# Designing a minibinder against an aminoglycoside phosphotransferase

A glutamate sits one helical turn from a phenylalanine on this aminoglycoside phosphotransferase from Actinomycetes, placing a negative charge beside a hydrophobic surface. A 94-residue minibinder covers both, along with the neighboring loops. All structures and outcomes here are computed, so even the most plausible effect on binding remains unmeasured.

Target sequence: MTIPDTWSRAVWRREAAPAIPSVQVTGGHMTSDGTRHHADYVGDSLWVVDYLPGRQLTREQATAAMRIAVAPERLEVDRWASLLGLTAAEARGFAELPVSA

Starting binder: MSAEEFARIAERRFRRFLRRISGLMSEGFGETALGLLLMYLRKASSAEEVRRNLEIFARYLRRFLEAMGNEEAAERLDEFYRAVLEEAEEAERQ

Modelled complex:
Amino acid sequence: MTIPDTWSRAVWRREAAPAIPSVQVTGGHMTSDGTRHHADYVGDSLWVVDYLPGRQLTREQATAAMRIAVAPERLEVDRWASLLGLTAAEARGFAELPVSA
Amino acid sequence: MSAEEFARIAERRFRRFLRRISGLMSEGFGETALGLLLMYLRKASSAEEVRRNLEIFARYLRRFLEAMGNEEAAERLDEFYRAVLEEAEEAERQ
């Protein structure tokens, strides 16, 4: 008896990848339960995210921005930030700025 | 002076600031920062509100730049803010 089968499987399961933050899209409006940020469709396959107000984004980019806004600090967001032309630090900083005075 | 005149001074000088720091930040930074400034300025209905919103924006952006370790951009931001206030004050005196 060398290694218990259940012990090996338990170790592998504990190394499961962290969950990707969910984003809901309804009627041209993009939301998520973990943030008050949102994105809106503005035509021509373009979206605007509230914390990136000067940018017209693809759906993939807007989804990435929403995932960054919800992501816990330990989750790496570099791939999503690069879709926005930002570093992870820049993207997280913009998501944390107050959007109203 | 009017809110609109003050906002035009701030926008013009901020675009200059963004050009001066363009090699220090990622490509998407400038678009995003300008959009945020314009949103802050458009909410103001008086010159005093423009001044307050600009101060809030500049203070937060400075902290942001400092947190990223970009002291050169933070210095350029200080120069931008001072220049806007000086130009606005000069315009008020005519």

The glutamate is E90 and the phenylalanine is F94. In the starting model, binder loop residue S26 hydrogen bonds to E90, while the binder's second helix lays F29, T32 and L36 against F94 and reaches the target's tail with M39 and Y40. Its third helix contributes Y60, F64 and M68. Each variant makes one substitution in the working design, the best binder so far, and is compared with it.

Variant 1. F to Y at position 29, in the second helix, is predicted to be deleterious. The ring still lies against target E90 and F94, but a hydrogen bond from binder S26 moves from the target backbone at G85 to T87. Accommodating the added hydroxyl may disturb the neighboring binder loop. F29 stays.

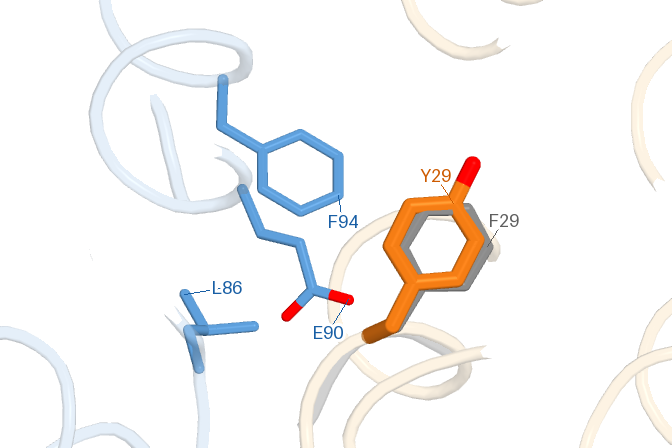
F to Y at position 29 beside target L86, E90 and F94, with the old side chain gray, the new one orange and target residues blue. Each close-up shows one of several predicted models, with close polar atoms joined by dashes; some don't hold up in repeat predictions, and the text doesn't count them.

Variant 2. With Y to F at position 60, in the third helix, the modelled interface is essentially unchanged. The ring keeps target L97 but loses P98, and binder Y40 loses its hydrogen bond to the P98 backbone. These contacts seem dispensable in this setting, but nothing is gained and Y60 remains.

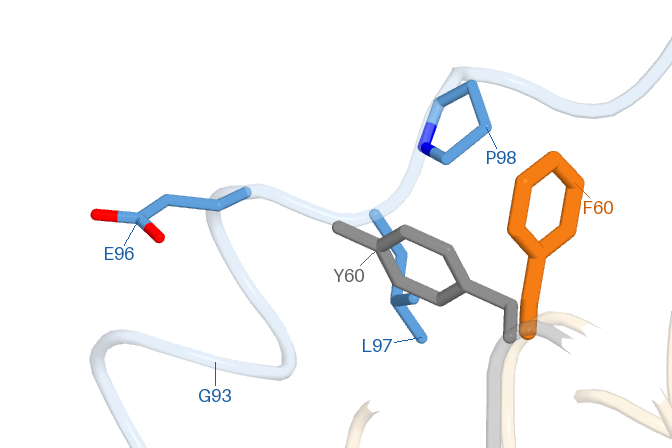
Y to F at position 60, with target G93, E96, L97 and P98.

Variant 3. M to R at position 25, in the loop before the second helix, is predicted to be neutral. Methionine rests against target E90, whereas arginine only grazes it and forms no salt bridge despite the opposite charge. Binder F64 picks up a contact with target L97, to no net advantage. The substitution is not kept.

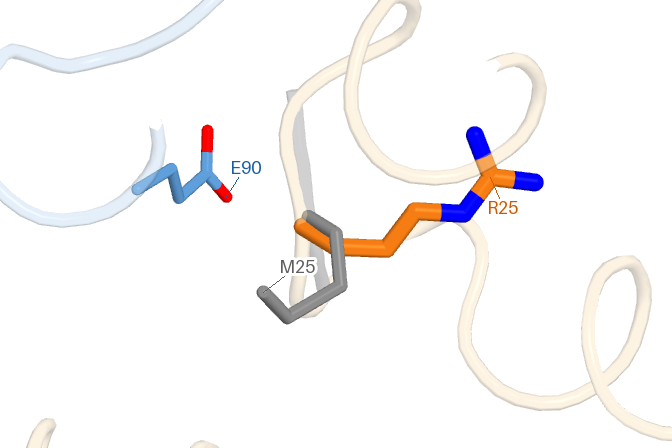
M to R at position 25, with target E90.

Variant 4. L to F at position 36, in the second helix, improves the modelled interface. Leucine touches target P53 and F94; phenylalanine keeps both and also reaches Y51, L97 and V99, while binder F64 gains L97 too. The larger ring probably fills the hydrophobic space between the target's loops and helix more completely. F36 enters the working design.

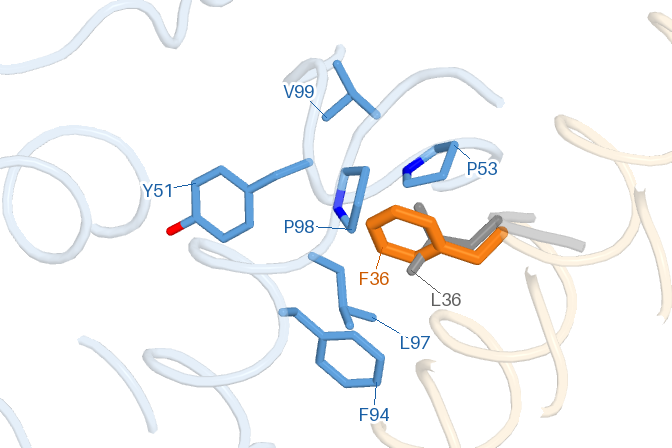
L to F at position 36, with target Y51, P53, F94, L97, P98 and V99.

Variant 5. K to Q at position 43, late in the second helix, is predicted to be beneficial. Lysine hardly meets target S100 and A101. Glutamine settles against S100 and hydrogen bonds to the A101 backbone, and binder Y40 also gains contact with S100. An amide, able to both donate and accept hydrogen bonds, seems well suited to this exposed backbone. Q43 is carried forward.

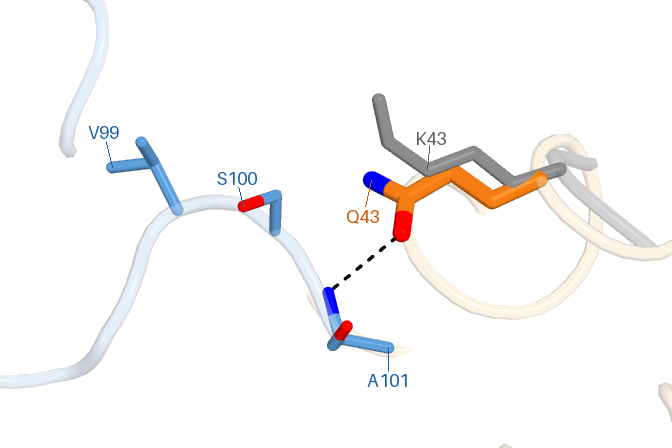
K to Q at position 43, with target V99, S100 and A101.

Variant 6. On reverting F to L at position 36, the modelled interface deteriorates. In the working design the ring contacts target Y51, P53, F94 and L97, and leucine retains only P53 and L97. This supports the idea that the ring's breadth matters, with or without Q43. F36 stays.

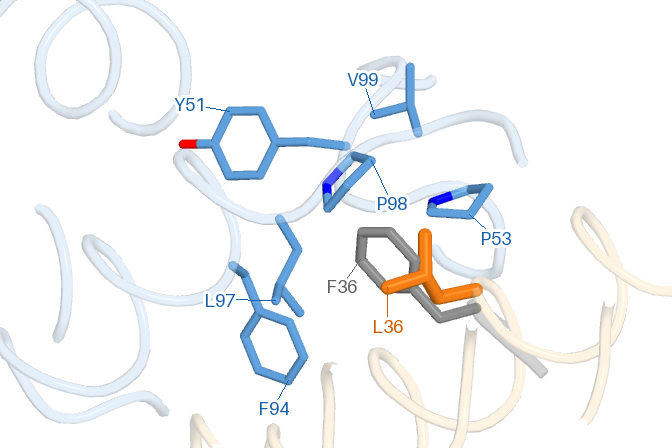
F to L at position 36, with target Y51, P53, F94, L97, P98 and V99.

Variant 7. Y to L at position 40, in the second helix, is predicted to be strongly deleterious. Tyrosine hydrogen bonds to the target's P98 backbone and lies along S100 and A101; leucine merely brushes S100. Binder M39 also loses target V99, and Q43 loses its hold on S100 and A101. Since the P98 bond disappears at little cost in variant 2, the wider loosening of the target's tail is the likelier cause. Y40 is retained.

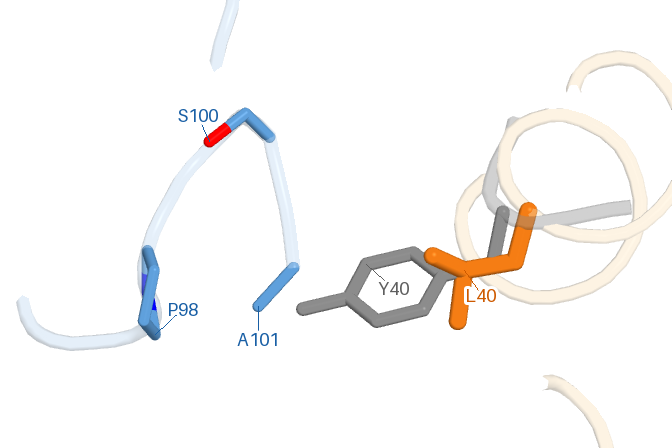
Y to L at position 40, with target P98, S100 and A101.

Variant 8. G to R at position 28, at the start of the second helix, leaves the modelled interface about as good as before. The backbone hydrogen bond to target G85 survives, and arginine adds contacts with R55, L84 and G85. Its positive charge close to R55 may offset those gains, and binder Y40 also slips from target S100. G28 remains.

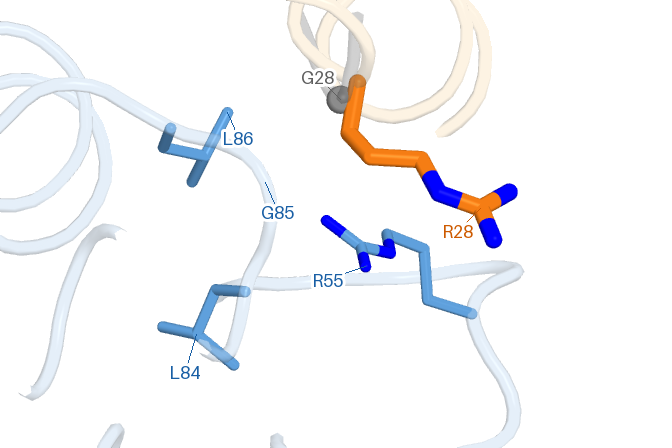
G to R at position 28, with target R55, L84, G85 and L86.

Variant 9. The prediction for G to R at position 35, midway along the second helix, is neutral. Glycine scarcely reaches target P53, while arginine lies against P53 and G54. However, binder E31 loses its salt bridge to target R55. The exchange brings no clear advantage and is not adopted.

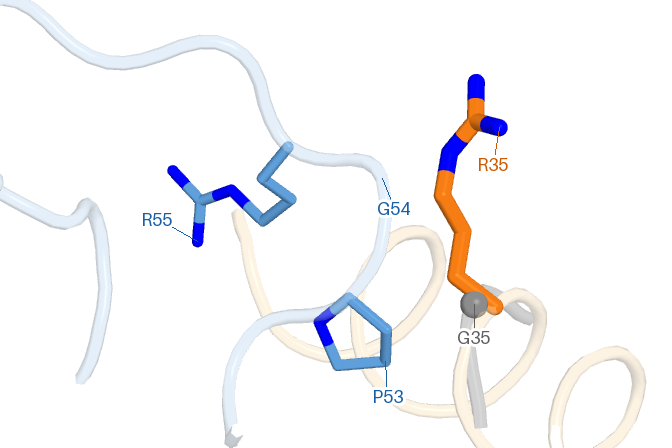
G to R at position 35, with target P53, G54 and R55.

Variant 10. With F to H at position 29, the modelled interface deteriorates sharply. Histidine keeps the contacts with target E90 and F94 and even adds a hydrogen bond to E90, while target L97 trades binder F64 for Y60. The new bond probably cannot repay the cost of burying a smaller, more polar ring. F29 stays.

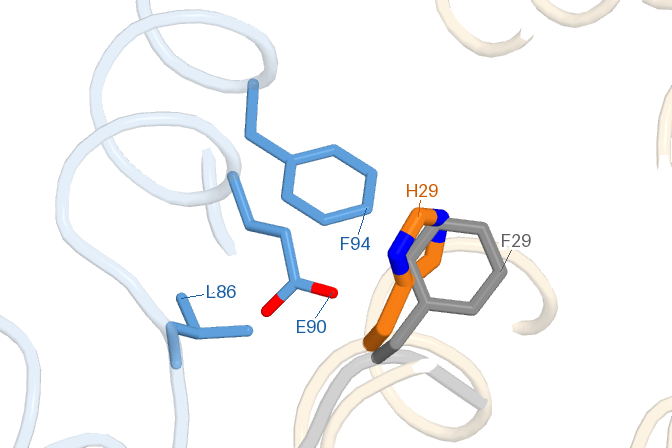
F to H at position 29, with target L86, E90 and F94.

Variant 11. E to I at position 31, in the second helix, is predicted to be neutral. Isoleucine still leans on target R55 but cannot form glutamate's salt bridge. The charge pair appears to add little beyond side-chain contact, as is common where water competes for both partners. The working design keeps E31.

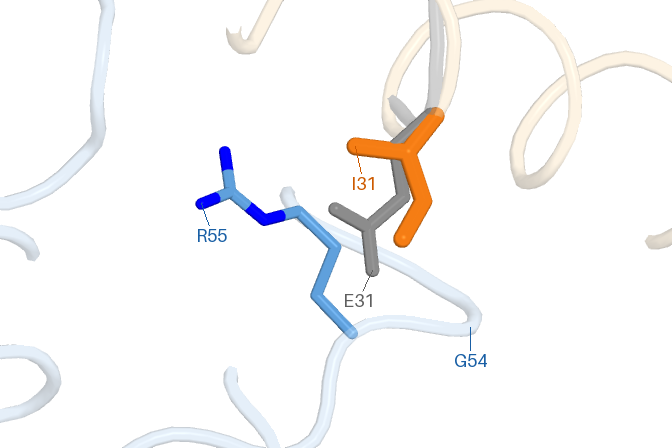
E to I at position 31, with target G54 and R55.

Variant 12. E to T at position 27, in the binder loop, makes little difference to the modelled interface. Both residues only skim target G85, which probably explains why removing the charge hardly matters. Binder Y40 loses contact with target S100 without evident cost. E27 remains.

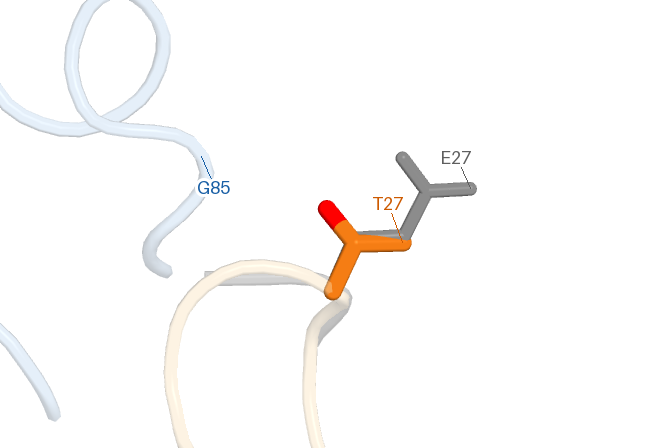
E to T at position 27, with target G85.

Variant 13. S to W at position 26, in the same loop, is predicted to be strongly deleterious. Serine touches target L86, hydrogen bonds to the G85 backbone, and bonds to E90 through both its side chain and its backbone. The tryptophan variant cannot be placed reliably on the target, so its contacts are unknown, though the ring may simply be too large. It is discarded.

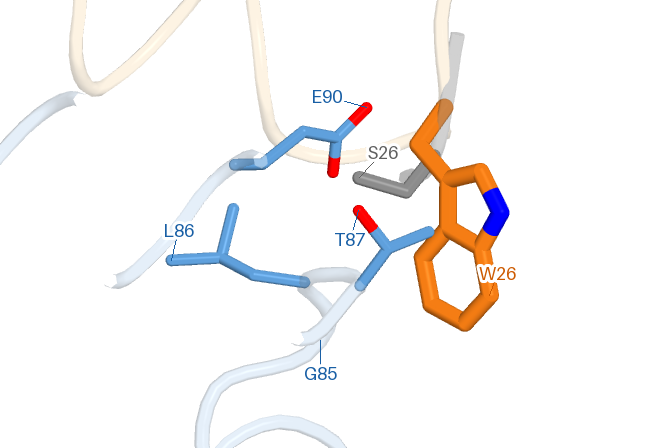
S to W at position 26, with target G85, L86, T87 and E90.

Variant 14. S to V at position 26 makes the modelled interface deteriorate severely. Valine contacts target L86 and T87, but all three hydrogen bonds to G85 and E90 vanish, and target L97 again swaps binder F64 for Y60. With even this modest side chain faring so poorly, the position probably needs serine's hydroxyl, its small size or both. S26 stays.

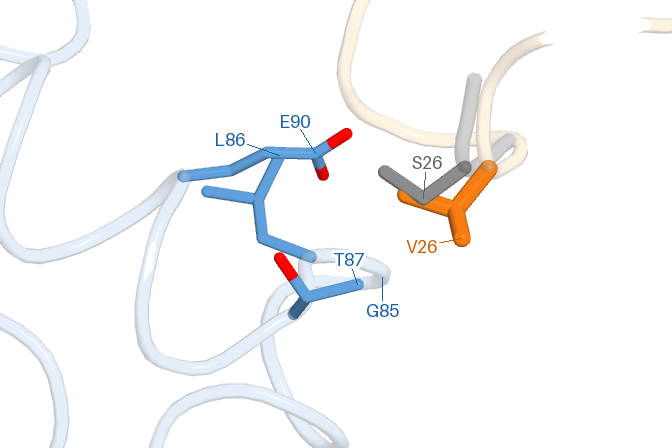
S to V at position 26, with target G85, L86, T87 and E90.

Variant 15. F to K at position 29 is predicted to be highly deleterious. Lysine still meets target E90 and F94 and forms a salt bridge with E90. Yet the binder's S26 backbone loses its hydrogen bond to E90, T32 loses one to target R55, and Y40 leaves target S100. All three replacements for F29 add polarity and fare worse, suggesting that a nonpolar ring suits this spot despite the nearby charge. F29 is retained.

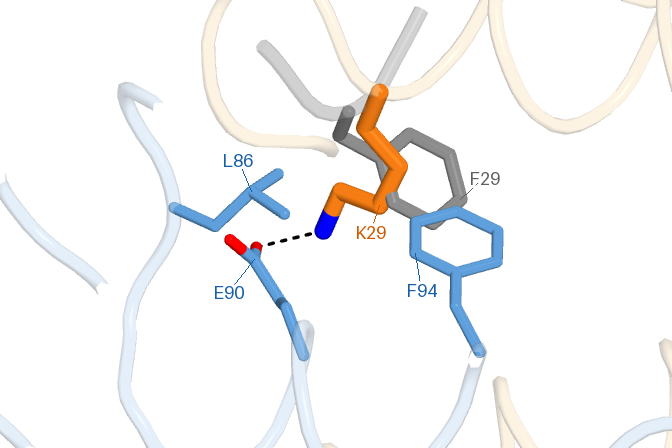
F to K at position 29, with target L86, E90 and F94.

Variant 16. After A to G at position 33, in the second helix, the modelled interface holds steady. Either residue makes only marginal contact with target F94, so the methyl group seems to contribute little. Glycine's tendency to weaken helices brings no apparent penalty here. A33 remains.

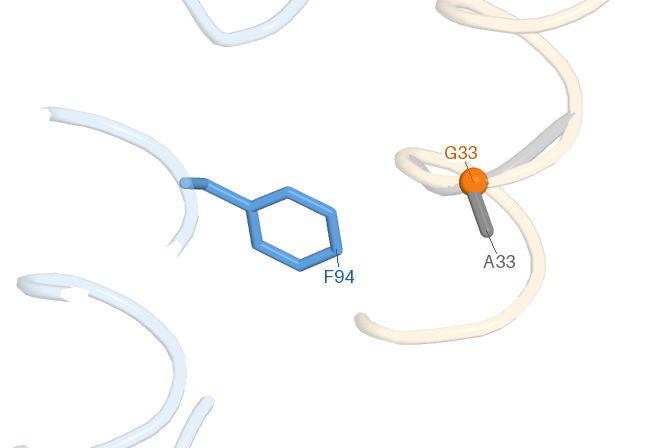
A to G at position 33, with target F94.

Variant 17. M to L at position 68, in the third helix, is predicted to be beneficial. Both side chains rest on target A89 and E90, so the contacts do not explain the gain. One possibility is that leucine, with fewer rotatable bonds, covers the same patch while giving up less freedom. L68 joins the working design.

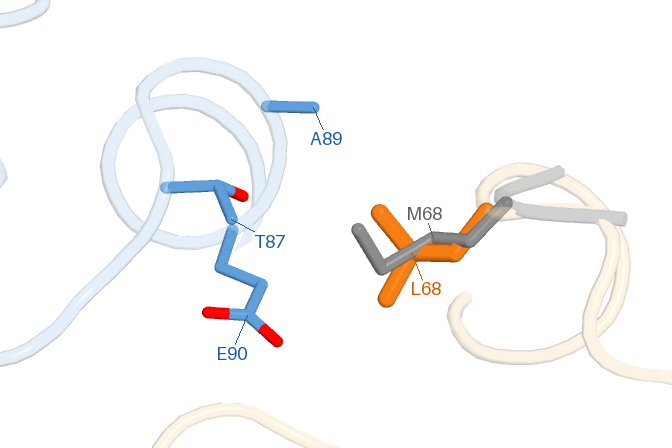
M to L at position 68, with target T87, A89 and E90.

Variant 18. G to R at position 35, now alongside L68, is again predicted to be neutral. Where glycine only approaches target P53, arginine contacts P53 and G54 and this time hydrogen bonds to the G54 backbone. Binder F36 also gains target V99. The cost of ordering a long, charged side chain may cancel these additions, and G35 stays.

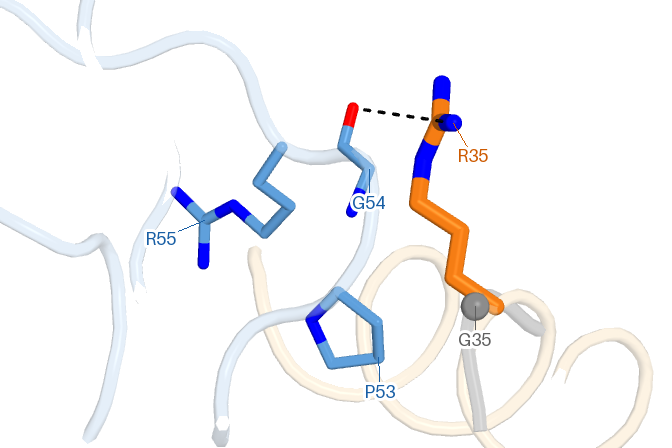
G to R at position 35, with target P53, G54 and R55.

The best design overall is variant 17, which combines L to F at position 36, K to Q at position 43 and M to L at position 68. Its interface is modelled with confidence and is predicted to be far better than the starting one.

Final binder: MSAEEFARIAERRFRRFLRRISGLMSEGFGETALGFLLMYLRQASSAEEVRRNLEIFARYLRRFLEALGNEEAAERLDEFYRAVLEEAEEAERQ

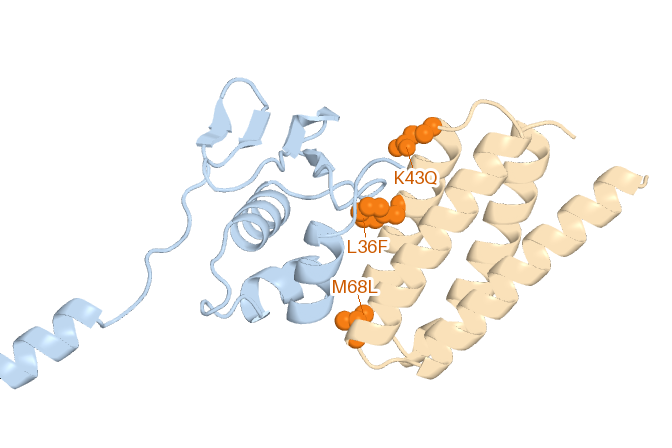
The final complex, with the target pale blue, the binder pale orange and the side chains that differ from the start as orange spheres.

Against this target, the predictions favor a hydrophobic center with well-placed hydrogen bonds on either side. At the center, they prefer phenylalanine at binder position 29, against target E90 and F94, and at position 36, spanning target Y51, P53, F94 and L97. Binder T32, M39 and F64 extend this surface, although no variant tests them. On one side, a small serine at position 26 supplies hydrogen bonds to target E90, and leucine at position 68 covers A89 and E90. On the other, tyrosine at position 40 and glutamine at position 43 engage the backbone of the target's tail from P98 to A101.

The predictions disfavor bulkier hydrophobic residues at position 26, leucine in place of the rings at positions 36 and 40, and polar or charged groups at position 29, even those that bond to target E90. Arginine at positions 25, 28 and 35 brings no computed advantage, nor do the substitutions tried at 27, 31, 33 and 60. Extra contacts alone are therefore a poor guide: the favored binder keeps nonpolar rings on the target's hydrophobic patch and pairs uncharged polar side chains with its glutamate and exposed backbone.